# Nanobody substitutions against a nuclear transport factor 2 family protein

A phenylalanine in a loop near the target's N terminus is the most distinctive residue of this site, meeting both the framework and the binding loops (CDRs) of the starting nanobody. The target is a nuclear transport factor 2 family protein from Tsuneonella, and the site continues from that loop onto a helical surface of nonpolar and charged residues.

Target sequence: MRRLRLLPFFERKPSKVALTRAFVDALNARDFAAVERMLTPTMTYRDTANYPIGPRDRYLEALRRIFEIVPDMKIVFDSVTPKGSDVLCRGRIVSDDPAECVEGLWKVTFHGDQLCEIHSYREGNARPLRRVLEH

Starting binder sequence: QVQLVESGGGLVQAGDSLRLSCAASGRTNIAFRMGWFRQAPGKERERVASIDVYDGSTDYADSVKGRFTISRDNAKRTLYLQMNTLKPEDTAVYYCAARDVFRDSYWGQGTQVTVSS

The two are predicted to dock like this:
Amino acid sequence: MRRLRLLPFFERKPSKVALTRAFVDALNARDFAAVERMLTPTMTYRDTANYPIGPRDRYLEALRRIFEIVPDMKIVFDSVTPKGSDVLCRGRIVSDDPAECVEGLWKVTFHGDQLCEIHSYREGNARPLRRVLEH
Amino acid sequence: QVQLVESGGGLVQAGDSLRLSCAASGRTNIAFRMGWFRQAPGKERERVASIDVYDGSTDYADSVKGRFTISRDNAKRTLYLQMNTLKPEDTAVYYCAARDVFRDSYWGQGTQVTVSS
């Protein structure tokens, strides 16, 4: 079958790895409009204790609050690996405040090109994200 | 909101080399694929080369393989096209393009490359 010269460029879908890395780039840039568009409306974030934060608007609120508390917070994924339909990440939260630094694993689940579940398995005594919603 | 600005075009002789640059700016750089395209007068726009932003894999049109090299400086968010052994047939307006993770596409305004014999 003959292809138009431009079609492969425009028909290529982003990989789940590309979607995951772009999501972290948007978080680190505090680009909440892009972050919102990357998440399903019904998405859930789960912490190590399997506690849910959701739907999307509640998760976005938690993100805004933690970035206000820790304005220099940066998320660094040292590896991003596809596993079946999911993506597994090894990474770190970094800050000049050592109490906010944490290592961990993240599992990302997709619905189409959007993230529908993020499960964090964090090490140590770092503040669970849910606490920023409780005050 | 990604904006692309090409530079480096000009008039050169056959056999010369030329390096094109494409600077990306705007909100977050969420492109996952970038490329160079060209359009000669009276012809359809064609892909010249493309690169995946995250894994670095490249693809070239057969007419430029071995002569052109696409590359990207991740830190500067700049795309390059090194064009060696230029031919009069390479004369065209060269466009930078990007495709983001939302499947939106962005084009630069183009830079003219003219190769005289």

All structures and effects described here come from computation, with no experimental measurement. Residues are numbered sequentially along each chain, not by an antibody scheme. Each trial makes substitutions in the parent sequence, meaning the best binder design so far.

## Trial 1: R27V and T28S

In CDR1, binder R27 forms a salt bridge with target D31, and binder T28 rests against target A29. Substituting valine and serine leaves the ranking about the same, and the parent sequence is kept. Both new residues touch target D31, and the serine hydrogen-bonds to it, which may offset the lost charge pair.

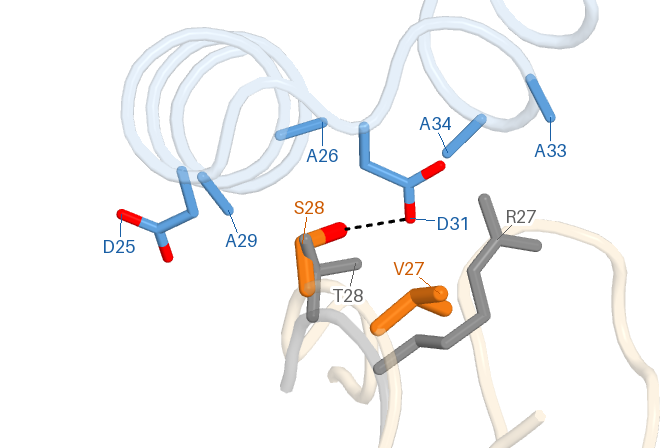
R27V and T28S are shown near target A29 and D31, with old side chains in gray, new ones in orange and target residues in blue. In every panel, a dashed line is a polar contact in that particular model; the description keeps to bonds found in a majority of the models.

## Trial 2: R33L

Binder R33, in CDR1, lies against target F9 and R12, bringing two positive charges close together. The leucine variant is a better predicted binder and becomes the parent sequence. Leucine keeps both contacts, and binder R99 gains a hydrogen bond to the backbone of target R12. The likely benefit is relief of charge repulsion without loss of packing.

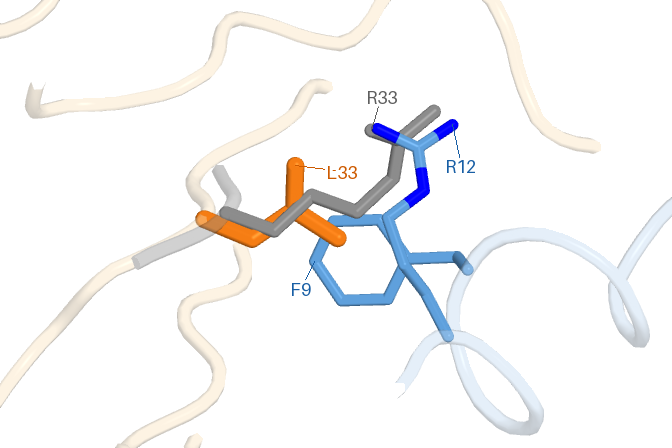
R33L is shown with target F9 and R12.

## Trial 3: R103L

In CDR3, binder R103 touches target K13 and forms a salt bridge with target D113. Leucine here is predicted to be harmless but no real gain, and is not carried forward. It retains only the contact with target K13, suggesting that the salt bridge contributes little on balance.

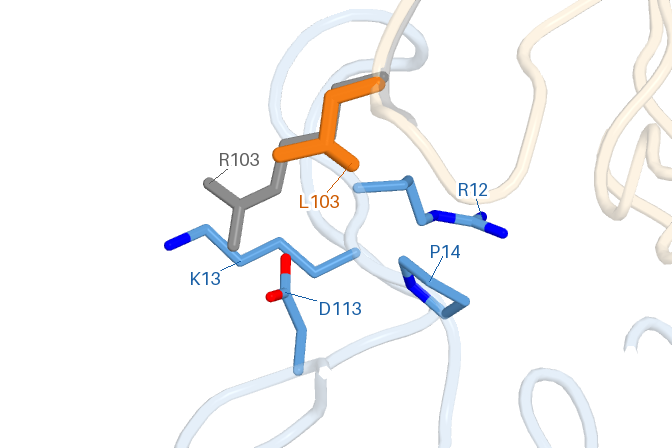
R103L is shown with target K13 and D113.

## Trial 4: L33W, F102M and R103D

Binder L33 contacts target F9 and R12, binder F102 sits against target A34, R37 and M38, and binder R103 meets target K13 and D113. The triple variant ranks far lower and is discarded. The model cannot place it reliably on the target, so there are no new contacts to interpret. Crowding by tryptophan or loss of the phenylalanine ring could contribute, but no substitution can be singled out.

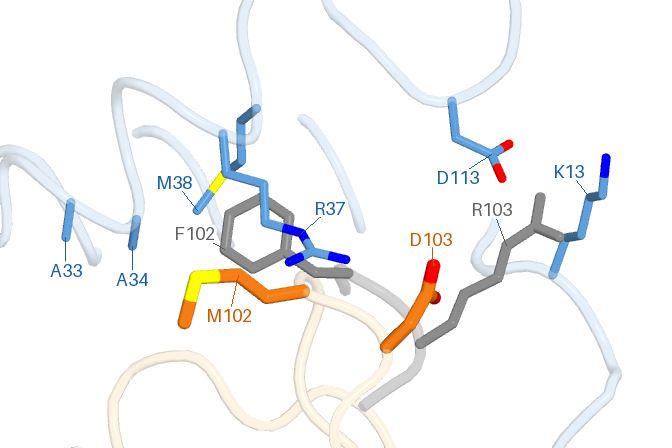
F102M and R103D are shown with target K13, A34, R37, M38 and D113.

## Trial 5: G35I and Y54R

Binder G35, in CDR1, only grazes target F9. Binder Y54, in CDR2, lies along target A18, R21 and A22 and hydrogen-bonds to target D25. Together, the substitutions are predicted to impair binding severely, and the parent sequence stands.

The new arginine touches target R21 and pairs with target D25 but leaves both alanines. Isoleucine reaches target F9, while binder A97 and R99 lose that ring and other contacts shift. The added bulk may displace the target loop, and arginine may suit the helix less well than an aromatic ring does.

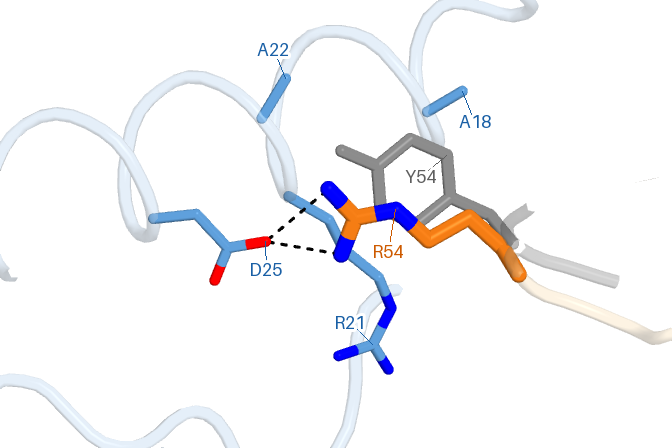
Y54R is shown with target A18, R21, A22 and D25.

## Trial 6: R27L, L33V and G35V

Within CDR1, binder R27 pairs with target D31, binder L33 touches target F9 and R12, and binder G35 lies just within reach of target F9. The variant is a poorer predicted binder and is not kept.

Leucine scarcely reaches target D31. Binder V33 retains only target R12, while binder V35 now meets target F9, and framework F37 and W107 lose target F10. As in trial 5, filling the space beside the glycine may disturb the target's aromatic pair, although neither trial isolates that change.

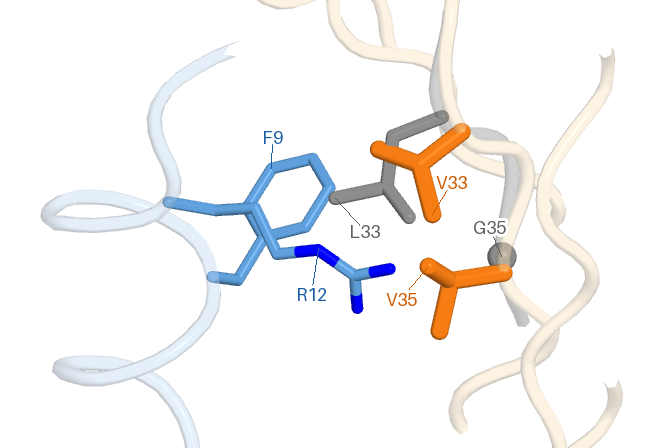
L33V and G35V are shown with target F9 and R12.

## Trial 7: I30T, R103L and S105N

Binder I30, in CDR1, touches target M38. In CDR3, binder R103 meets target K13 and D113, and binder S105 touches target F10. This combination ranks higher and becomes the parent sequence.

Threonine only brushes target A22 and A34, leucine stays against target K13, and asparagine stays against target F10. Binder N29 gains a hydrogen bond to target D31, which may help. R103L alone is neutral in trial 3, so the gain probably involves the other substitutions or the combination.

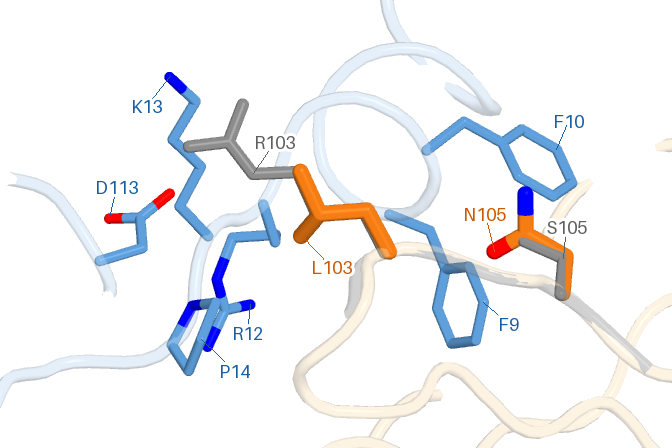
R103L and S105N are shown with target F10, K13 and D113.

## Trial 8: R27S, R99M and V101F

Binder R27 pairs with target D31. In CDR3, binder R99 lies against target F9 and F10 and hydrogen-bonds to the backbone of target F10 and R12, while binder V101 touches target P14 and L19. By the model, the variant is much less likely to bind, and it is dropped. No dependable bound arrangement emerges. Methionine cannot reproduce arginine's hydrogen bonds, and phenylalanine may be too large for the valine's space, but these effects cannot be separated.

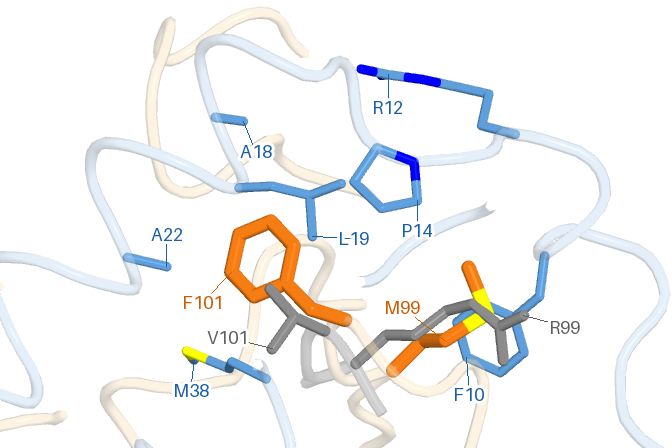
R99M and V101F are shown with target F10, R12, P14 and L19.

## Trial 9: D104L

Binder D104, in CDR3, forms a salt bridge with target R37 in the starting design but hardly touches it in the parent sequence. Leucine makes little difference to predicted binding and is not adopted. It has no persistent target contact, although binder S50 and D59 gain polar contacts with target R12. Position 104 appears peripheral in this background.

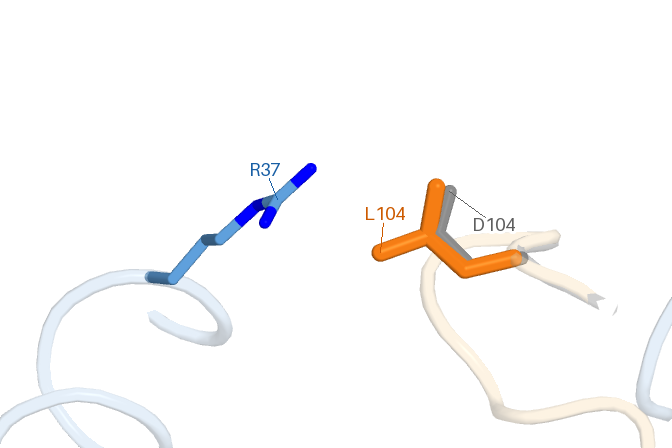
D104L is shown with target R37.

## Trial 10: R99L

Binder R99 contacts target F9 and F10 and hydrogen-bonds to the backbone of the same loop. Substituting leucine is predicted to be harmful, so arginine stays. Leucine makes only glancing contact with target F9 and R12, the backbone hydrogen bonds disappear, and binder W107 loses target F10. Arginine's reach and its hydrogen-bond donors probably both help hold the loop.

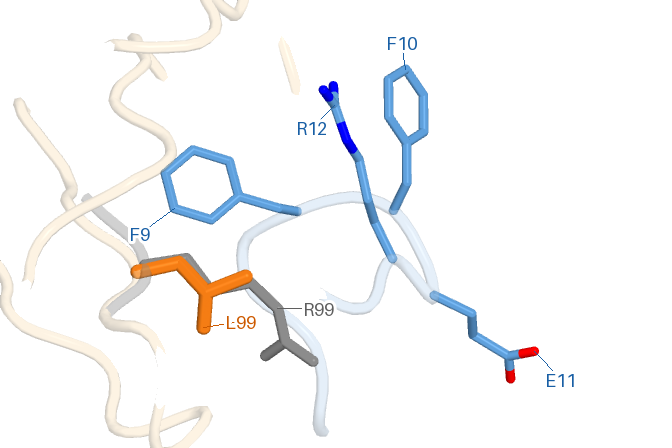
R99L is shown with target F9, F10, E11 and R12.

## Trial 11: F102D

Binder F102, in CDR3, covers the helical patch formed by target A34, R37 and M38. With aspartate, the design is a far poorer predicted binder, and the parent sequence is retained. Aspartate forms a salt bridge with target R37 but gives up the ring's packing. Binder N29 also loses target D25 and D31, and binder L103 loses target K13. A charge pair apparently cannot replace burial of this largely nonpolar surface.

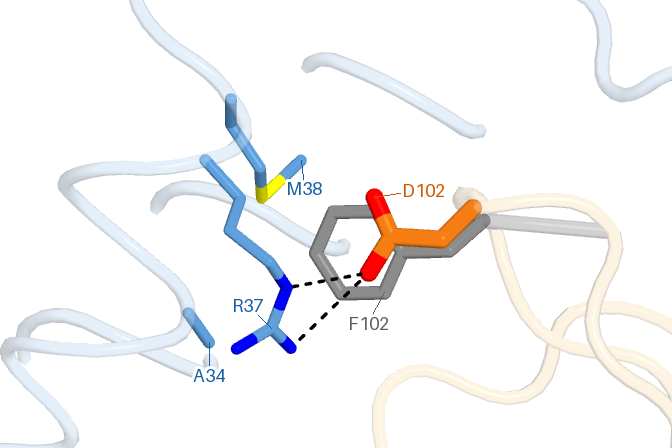
F102D is shown with target A34, R37 and M38.

## Trial 12: A31V and D52E

Neither binder A31, in CDR1, nor binder D52, in CDR2, makes a lasting target contact. The two substitutions together are predicted to improve binding and enter the parent sequence.

Valine still makes no stable contact, and glutamate just reaches target R12. Binder S50 gains a hydrogen bond to that arginine, and binder D59 meets target L6. However, binder R47 now brings a like charge near target R12, and binder N29 loses its bond to target D31. The benefit may be indirect, and the contacts do not clearly explain it.

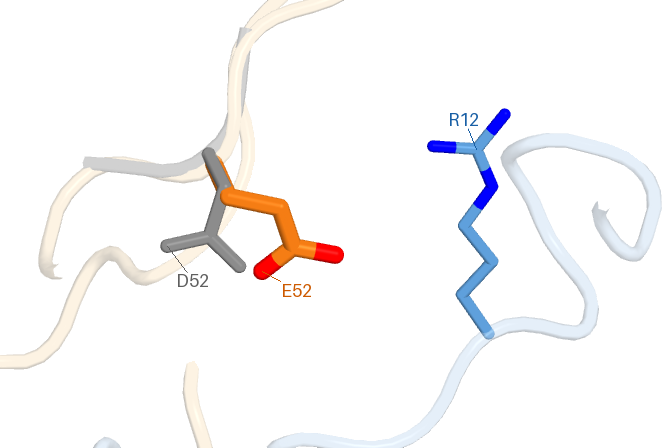
D52E is shown with target R12.

## Trial 13: Y54F

Binder Y54 rests on target A18, R21 and A22 and hydrogen-bonds to target D25. The phenylalanine variant ranks about level with the parent sequence, which keeps tyrosine. The ring preserves the packing without the hydrogen bond, suggesting that aromatic coverage of the helix matters more than the hydroxyl.

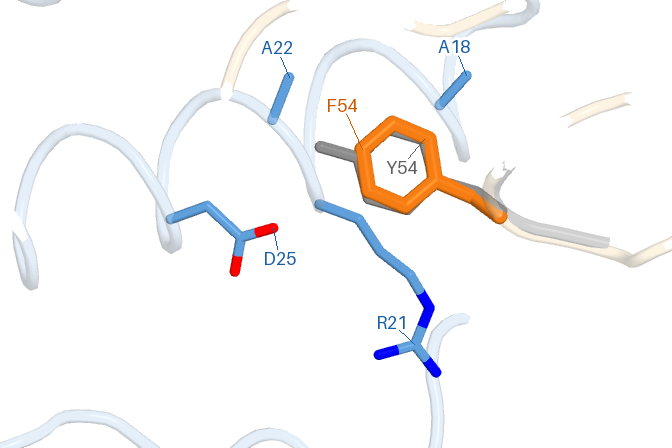
Y54F is shown with target A18, R21, A22 and D25.

## Trial 14: L33K

Binder L33 sits against target F9 and R12. Lysine here ranks lower and is not carried forward. It touches target F9 but no longer R12, and among other shifts the contacts gained by binder S50 and D59 in trial 12 disappear. Together with trial 2, this suggests that a positive charge at position 33 is poorly suited to the neighboring target arginine.

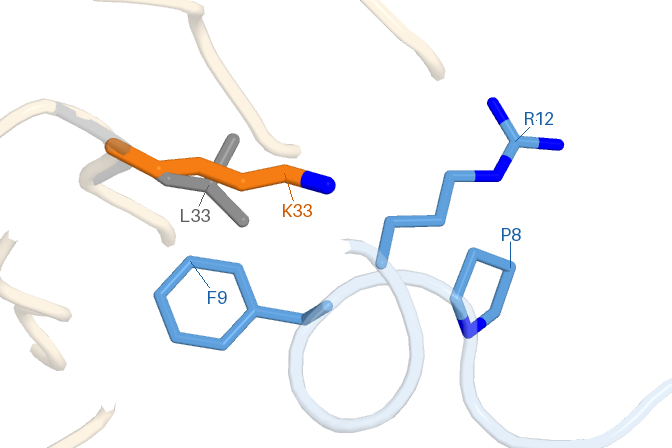
L33K is shown with target P8, F9 and R12.

## Trial 15: R99L

With V31 and E52 now in the parent sequence, binder R99 still contacts target F9 and F10 and bonds to the loop backbone. Leucine again makes the design less likely to bind, by the model, and is rejected. This time it packs against target F10, and binder E52 gains a salt bridge with target R12. The backbone hydrogen bonds are lost in both backgrounds, making their absence a likely common cause.

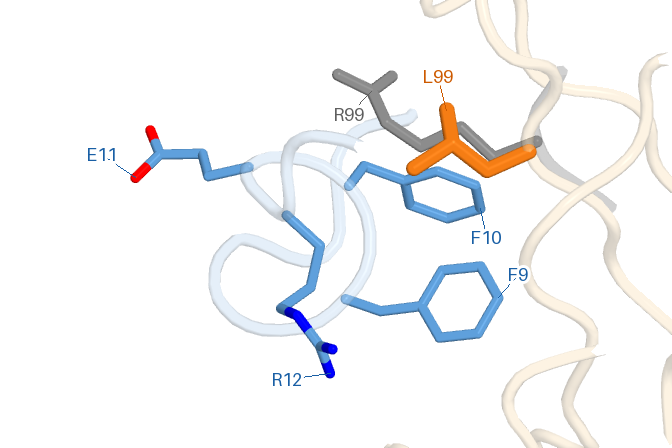
R99L is shown beside the target loop from F9 to R12.

## The design with I30T, A31V, R33L, D52E, R103L and S105N

The best design overall comes from trial 12. It ranks far higher than the starting binder, and its interface is predicted with confidence.

Final binder sequence: QVQLVESGGGLVQAGDSLRLSCAASGRTNTVFLMGWFRQAPGKERERVASIEVYDGSTDYADSVKGRFTISRDNAKRTLYLQMNTLKPEDTAVYYCAARDVFLDNYWGQGTQVTVSS

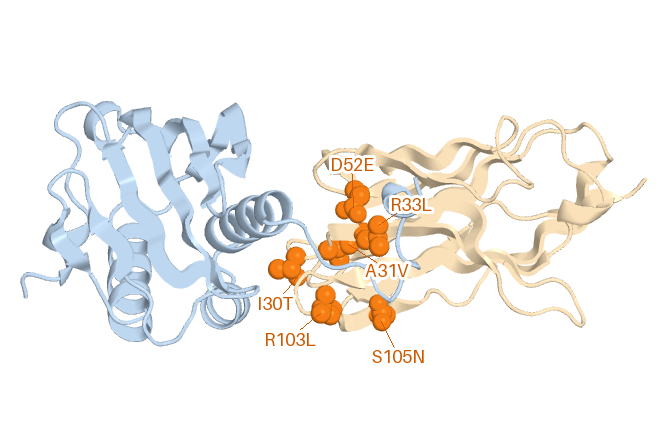
The whole final complex is shown with the target in pale blue, the binder in pale orange and side chains that differ from the start as orange spheres.

The predictions favor a binder that surrounds target F9 and F10, here using binder L33, F37, S50, A97, R99, N105 and W107. Binder position 99 does best with arginine, which reaches the loop backbone, and position 33 with an uncharged leucine beside target R12. On the target's helices, the favored design places an aromatic ring at binder position 54, a compact valine at 101 and phenylalanine at 102, although the valine is never varied alone. Salt bridges from binder positions 27, 103 and 104 appear dispensable.

The predictions disfavor positive charge at binder position 33, leucine in place of arginine at 99, and exchanging the ring at 102 for a charge pair. With less certainty, because the evidence comes from combined substitutions, they also argue against enlarging binder G35 or V101 and against arginine at position 54.